Minibinder design against the actinomycete Rieske subunit

The target is the Rieske iron-sulfur subunit of the cytochrome bc1 complex from Actinomycetes, possibly a single domain of it.

Target sequence: MTTTRRQVMAVAAAGAAVPLAACGGSTEQVDSSQPVRIPVADVPEGGGLVMDGVVVTQPSAGEYKAFDARCPHQGCTVSEVTTRAIICPCHGSEFDPQSGDMTQGPATEGLDERTVTVEDDDVVVSRE

Starting binder: PSEPYRRQSEWYYRMLERVRRERGLSEGEAREIERRAREVFERLDRGELSLQEASRRIVELLGI

This is the structural model for those sequences.
Amino acid sequence: MTTTRRQVMAVAAAGAAVPLAACGGSTEQVDSSQPVRIPVADVPEGGGLVMDGVVVTQPSAGEYKAFDARCPHQGCTVSEVTTRAIICPCHGSEFDPQSGDMTQGPATEGLDERTVTVEDDDVVVSRE
Amino acid sequence: PSEPYRRQSEWYYRMLERVRRERGLSEGEAREIERRAREVFERLDRGELSLQEASRRIVELLGI
């Protein structure tokens, strides 16, 4: 009875290669809840960048804002950030780059706000 | 007119022309839509409607 238990432990030790493969790539890298990371250098002052379902703006130097890029009118992705507006290309809805509030229809709501932080040289955006 | 009035009226006229072509609105239908939209814009200009409320009413008028 004792020999069987020792052989099972030896087989479990031989499975050490499994943890490396299983742990290394399976969960957080494919999780859609992962933050979006954008180099600070890629977000122009007085403008912004649309990436991976979020829009990031820099309305004044060092001040970053972030929103869901999905336009609430019909679900198009916003495509352009100017000094005055985040612009949806489908029907011309516009949103305030600082608050995300709608400033021009046909959208009837603003963009959903996202939490944004600066870590080292990256802007880090929550997907919620 | 106020800035919100001017911006909303600009996109409204673009969309009305598109809707007229796509749906073949009669002159009478288009005039009625314009009359009702004008009432919305006047209320927006007087501060009786928010920008969101005005946009919603115009979207309903145009069916977009």

All structures and binding effects described here are predicted by computation, and none is measured in a laboratory.

Round 1. The substitution E10→R, in the binder's first helix, leaves predicted affinity about unchanged. The starting design has no reliable placement on the target, so there are no earlier contacts to compare. The new arginine swaps a negative charge for a positive one but only grazes target Q104. The starting design remains the best design so far.

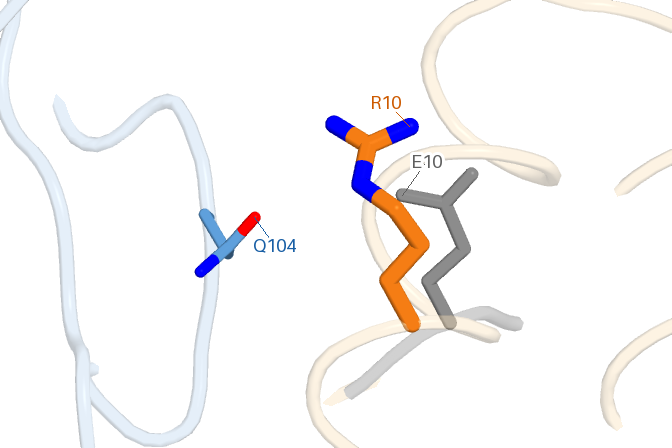
E10→R beside target Q104, with the old side chain in gray, the new one in orange and target residues in blue. Each close-up shows one of several predicted models, with close polar atoms joined by dashes; a bond that most other predictions lack is treated as absent in the text.

Round 2. Combining E10→R with Q52→A, in the third helix, gives a better predicted binder. The binder now has a defined placement, with A52 resting against target T108 and R10 making no lasting contact. Since E10→R alone changed little, the alanine appears to make the difference, perhaps because its small methyl group lets the helix lie close to the target loop. Both substitutions are carried forward.

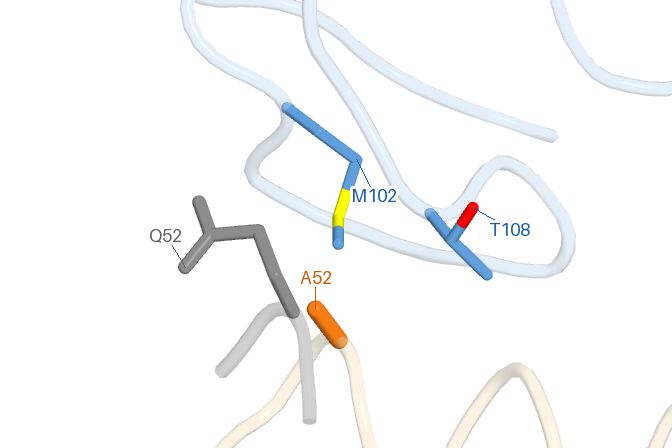
Q52→A with target M102 and T108.

Round 3. Q8→Y and L51→K together are predicted to destabilize the complex severely. In the best design so far, binder Q8 hydrogen bonds to the backbone of target G105, and binder L51 packs against target M102 and T103. The variant has no dependable binding position. Tyrosine may be unable to reproduce the glutamine's bond, and lysine brings a charge to a largely nonpolar contact, but the two effects cannot be separated. Neither is kept.

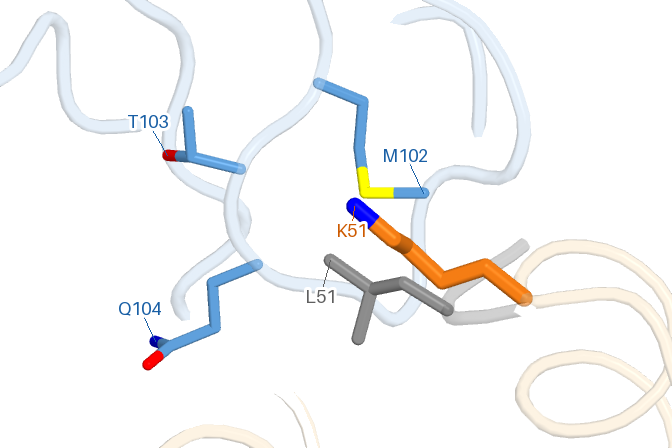
L51→K with target M102, T103 and Q104.

Round 4. With F41→L, in the second helix, predicted affinity is higher. Neither the phenylalanine nor the leucine is in steady contact with the target, so contacts do not explain the gain. The smaller side chain may alter how the binder's own helices fit together. L41 joins R10 and A52 in the best design so far.

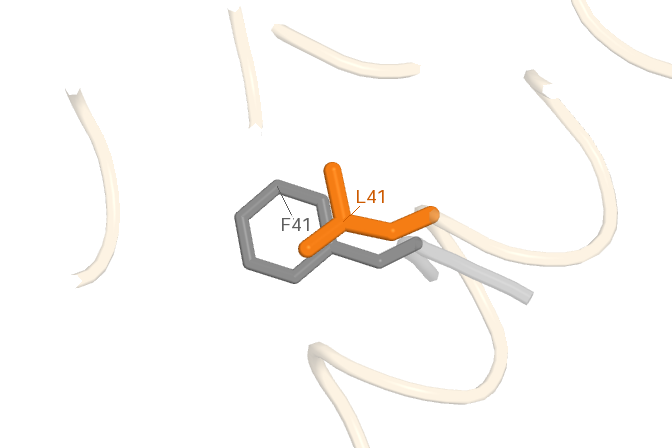
F41→L, with no target residue near enough to be drawn.

Round 5. The predicted effect of R10→E, which restores the starting residue, is negative. Neither side chain holds a contact with the target, so the contacts offer no explanation. Charge can act at a distance, and that might matter more now that the binder has a defined placement than it did in round 1. R10 stays.

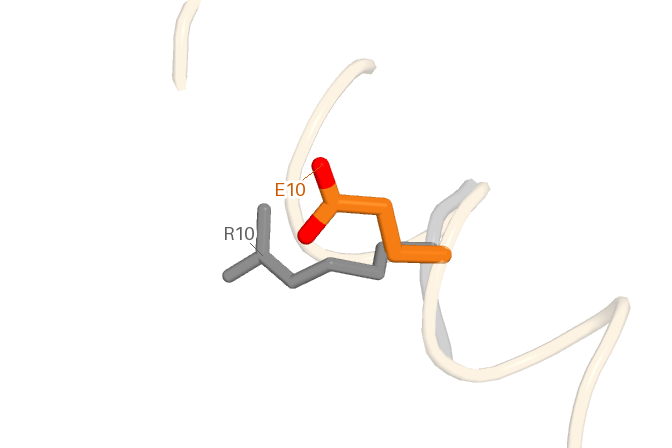
R10→E, with no target residue within drawing range.

Round 6. Q8→L with E60→R yields a much poorer predicted binder. Leucine has no polar side-chain group to continue Q8's hydrogen bond to the backbone of target G105. Binder E60, in the third helix, has no stable target contact before its charge is reversed. The variant cannot be placed with confidence and is dropped. Losing the glutamine is a plausible cause, as in round 3, though both rounds include a second substitution.

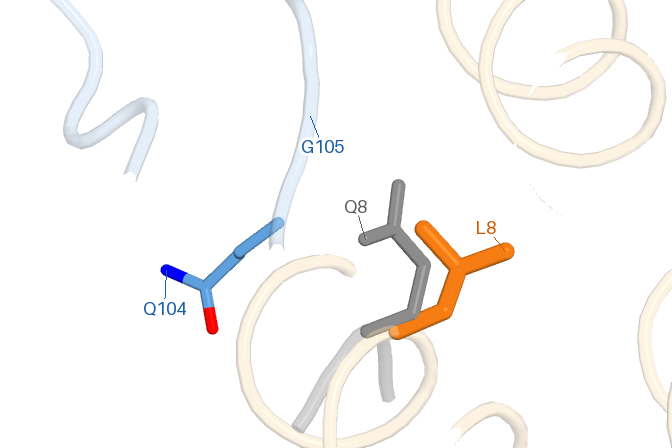
Q8→L with target Q104 and G105.

Round 7. Together, R14→E and I64→F are predicted to be very harmful. Binder R14, in the first helix, only brushes target Q104. I64, at the binder's C-terminus, does more, hydrogen bonding through its backbone to target H73 and Q74 and packing against target H91. No reliable complex emerges after the change. A rigid ring may fit poorly at the terminus, although the charge reversal at position 14 could also be responsible. Both are discarded.

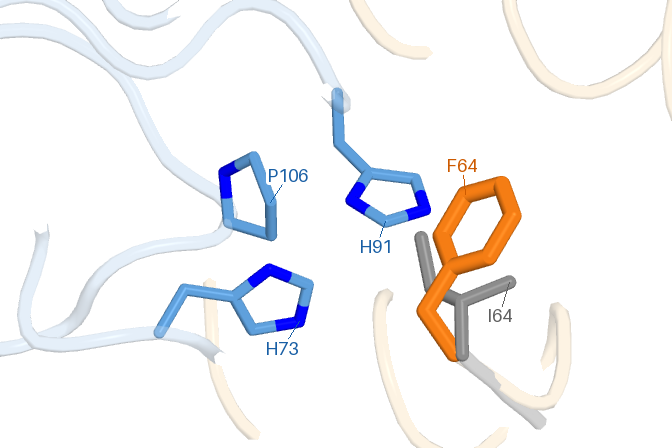
I64→F with target H73, H91 and P106.

Round 8. Predicted affinity is far lower with M15→F and A52→Q. In the first helix, F15 keeps the methionine's contact with target H91 and also reaches target P106. Q52 trades the alanine's packing on target T108 for glancing contacts with target M102, T108, E109 and G110. Elsewhere, binder R7 gains packing on target Q104, and binder Q8 and S55 gain hydrogen bonds to the backbone of target T103 and P106, respectively. However, binder W11 loses its bond to the target H91 backbone and its packing on target G92, and binder R18 loses its bond to the target C90 backbone. The larger side chains seem to shift the binder away from target residues 90–92, though neither can be blamed individually. M15 and A52 are retained.

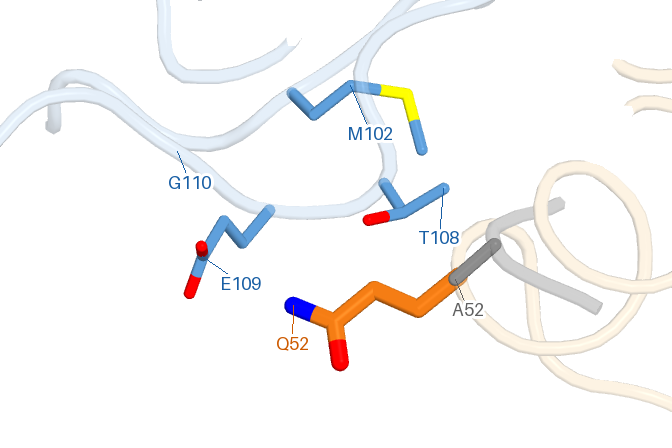
A52→Q with target M102, T108, E109 and G110.

Round 9. R18→T paired with L51→F has a strongly negative predicted effect. Threonine is probably too short to reach from the first helix to the backbone of target C90, as the arginine does. Phenylalanine preserves the nonpolar character of L51 but presents a broad, rigid ring to target M102 and T103. Either could explain why the variant has no well-defined placement, and the pair is set aside.

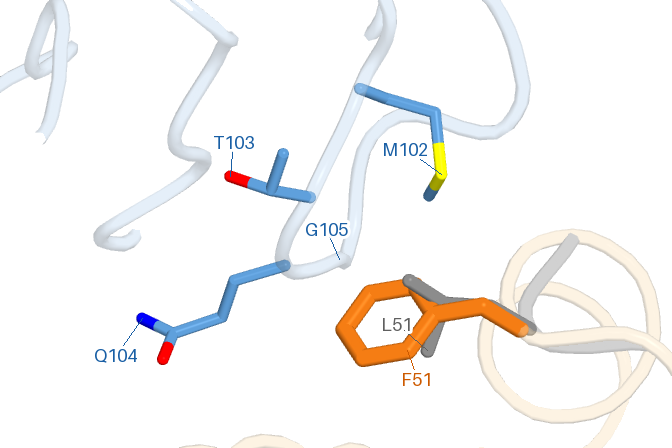
L51→F with target M102, T103, Q104 and G105, with the variant laid onto the earlier design's pose.

Round 10. The variant carrying R14→I and R18→E is a far poorer predicted binder. Neither new side chain keeps steady contact with the target, so both R14's light touch on target Q104 and R18's bond to target C90 disappear. Binder W11 also loses its bond to target H91 and its packing on target G92. Arginine can donate a hydrogen bond to a backbone carbonyl and glutamate normally cannot, which may help explain why this end of the interface loosens. Both arginines stay.

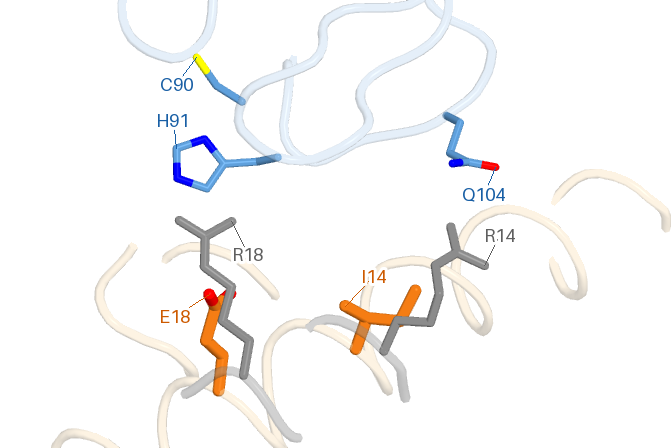
R14→I and R18→E with target C90, H91 and Q104.

Round 11. L51→Y on its own is predicted to destabilize the complex greatly. Where the leucine packs against target M102 and T103, the tyrosine variant has no trustworthy placement at all. This isolates position 51 and suggests that a bulky ring fits badly there, in keeping with the phenylalanine variant of round 9. The best design so far is unchanged.

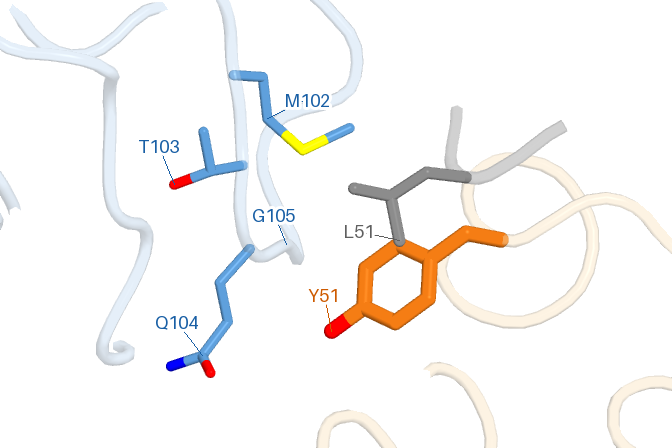
L51→Y with target M102, T103, Q104 and G105.

Round 12. R18→F and S55→M lower predicted affinity sharply. F18 cannot make the arginine's hydrogen bond to target C90 and finds no lasting contact in its place. In the third helix, S55 packs against target P106, whereas the longer M55 packs against target G105. Binder Q8 gains a bond to the backbone of target T103 and packing on target Q104, but these evidently do not compensate. The loss could come from either substitution, and neither is adopted.

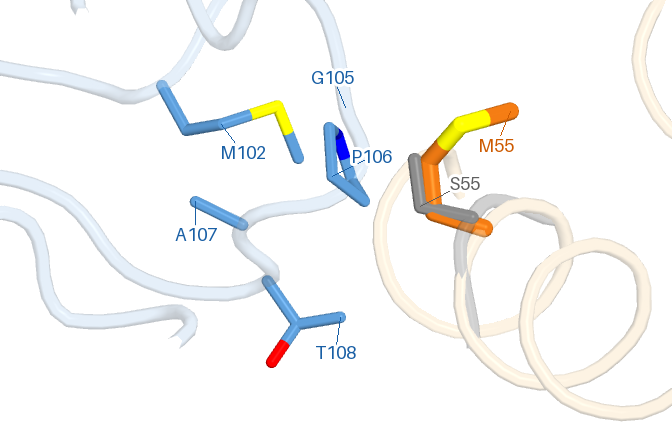
S55→M with target M102, G105, P106, A107 and T108.

Round 13. The pair L51→S and S55→Y is predicted to be highly harmful. The short, polar S51 gives up the leucine's packing on target M102 and T103. Y55 keeps contact with target P106, adds packing on target G105 and hydrogen bonds to target Q104. New bonds also link binder R18 to the target P89 backbone, and the binder I64 backbone to target H91. Meanwhile, binder Q8 loses its bond to target G105, and binder W11 loses its packing on target G92 and G105. The tyrosine may be displacing the first helix, so that its new contacts come at the cost of existing ones. The variant is dropped.

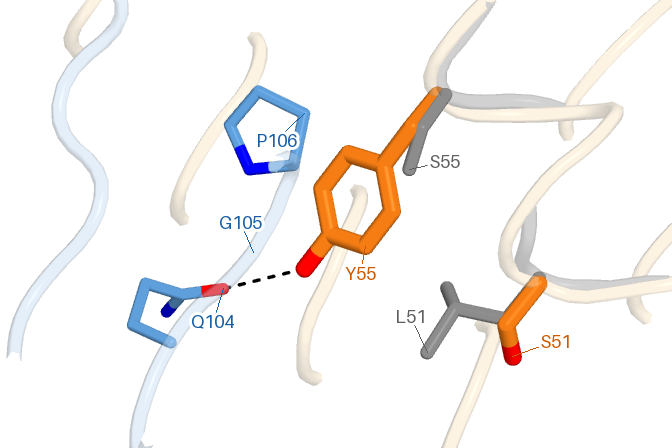
S55→Y and L51→S with target Q104, G105 and P106, with the old binder laid onto the new pose.

Round 14. M15→E combined with I64→W makes a much poorer predicted binder. Both original residues pack against target H91, and the I64 backbone also bonds to target H73 and Q74. The variant has no credible binding position. Placing a charge and a large ring where two aliphatic side chains meet the histidine probably disrupts that patch, though the share of each is unknown. M15 and I64 remain.

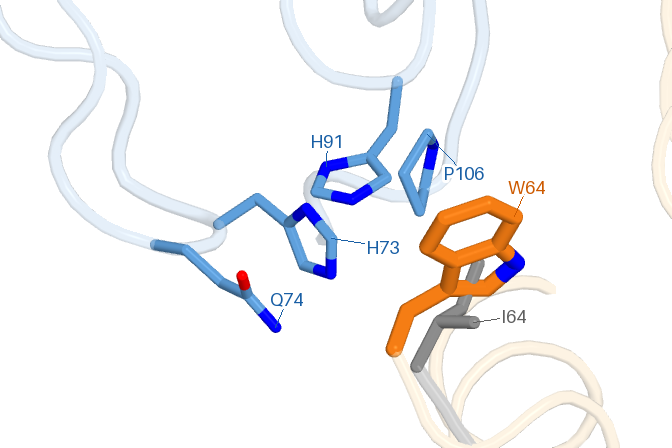
I64→W with target H73, Q74, H91 and P106.

Round 15. With W11→Y and L51→M, predicted affinity is far higher. W11 hydrogen bonds to the backbone of target H91 and packs against target G92, Q104, G105 and P106, while the smaller Y11 keeps only the packing on G105 and P106. M51 holds on to target M102 but leaves target T103. Other binder residues gain contacts: R7 packs on target Q104, R18 bonds to target H91, and S55 bonds to the backbone of target A107. A smaller ring and a flexible nonpolar chain may let both helices settle more favorably, so the substituted residues touch less while their neighbors do more. Neither substitution can be credited alone, and both enter the best design so far.

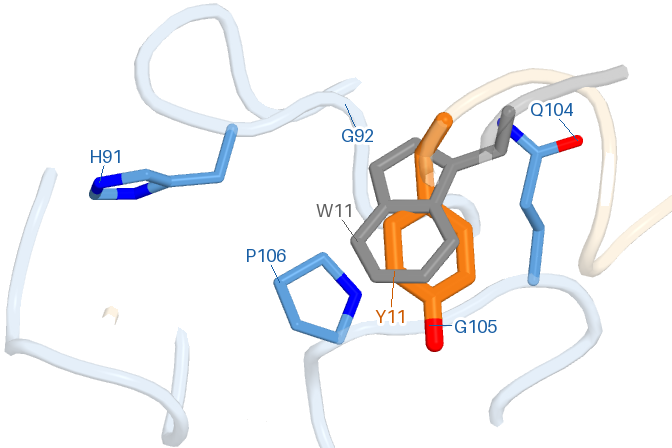
W11→Y with target H91, G92, Q104, G105 and P106.

Round 16. The predicted effect of A52→W is strongly negative. The alanine sits against target T108, and with tryptophan in its place the binder has no reliable position on the target. Along with the glutamine results in rounds 2 and 8, this suggests that there is little room at position 52. A52 is kept.

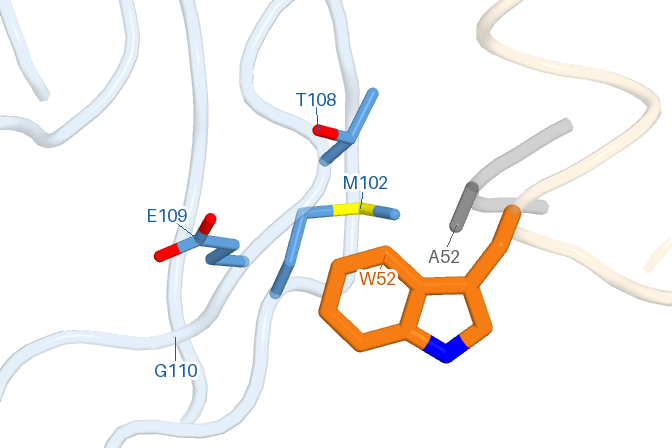
A52→W with target M102, T108, E109 and G110.

The best design overall comes from round 15 and carries E10→R, W11→Y, F41→L, L51→M and Q52→A. It is a far better predicted binder than the starting design, and its interface is modelled with confidence.

Final binder: PSEPYRRQSRYYYRMLERVRRERGLSEGEAREIERRAREVLERLDRGELSMAEASRRIVELLGI

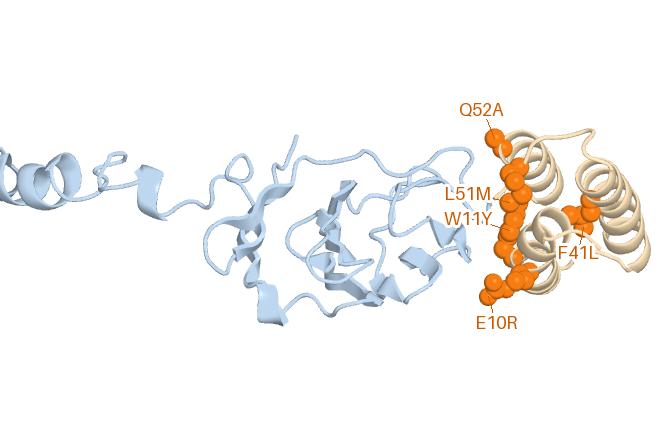
The whole final complex, with the target in pale blue, the binder in pale orange and the side chains that differ from the start as orange spheres.

The predictions favor a binder that lays its first and third helices against the target loop from M102 to T108, while also reaching target H73, C90, H91 and E94.

On the first helix, they favor long polar side chains around a ring and a methionine. In the final model, binder R7 and R10 form salt bridges with target E94, and R7 also packs on target Q104 while R10 hydrogen bonds to it. Binder Q8 bonds to the target G105 backbone, and binder R18 to the target C90 backbone and to H91. Between them, binder Y11 covers target G105 and P106, and binder M15 packs on target H91.

On the third helix, they favor a close fit. Binder position 51 suits a medium-sized aliphatic chain, methionine in the best design, against target M102. Positions 52 and 55 suit small residues, with A52 against target T108, and S55 against target P106 and bonded to the target A107 backbone. Binder R56 and V59 add packing on target T108 and P106, respectively, though neither was varied. The terminal I64 packs on target H91 and P106 and bonds through its backbone to target H73. Away from the interface, leucine is preferred to phenylalanine at binder position 41.

The clearest things to avoid are tyrosine at binder position 51, tryptophan at 52 and glutamate at 10, each predicted to be harmful as a single substitution. Replacing binder Q8, R14, M15 or R18, enlarging S55, or putting a ring at position 64 also accompanies large predicted losses, but only in paired substitutions, so those warnings are less certain. Throughout, the predictions favor side chains that let both helices stay seated over larger ones that add contacts of their own.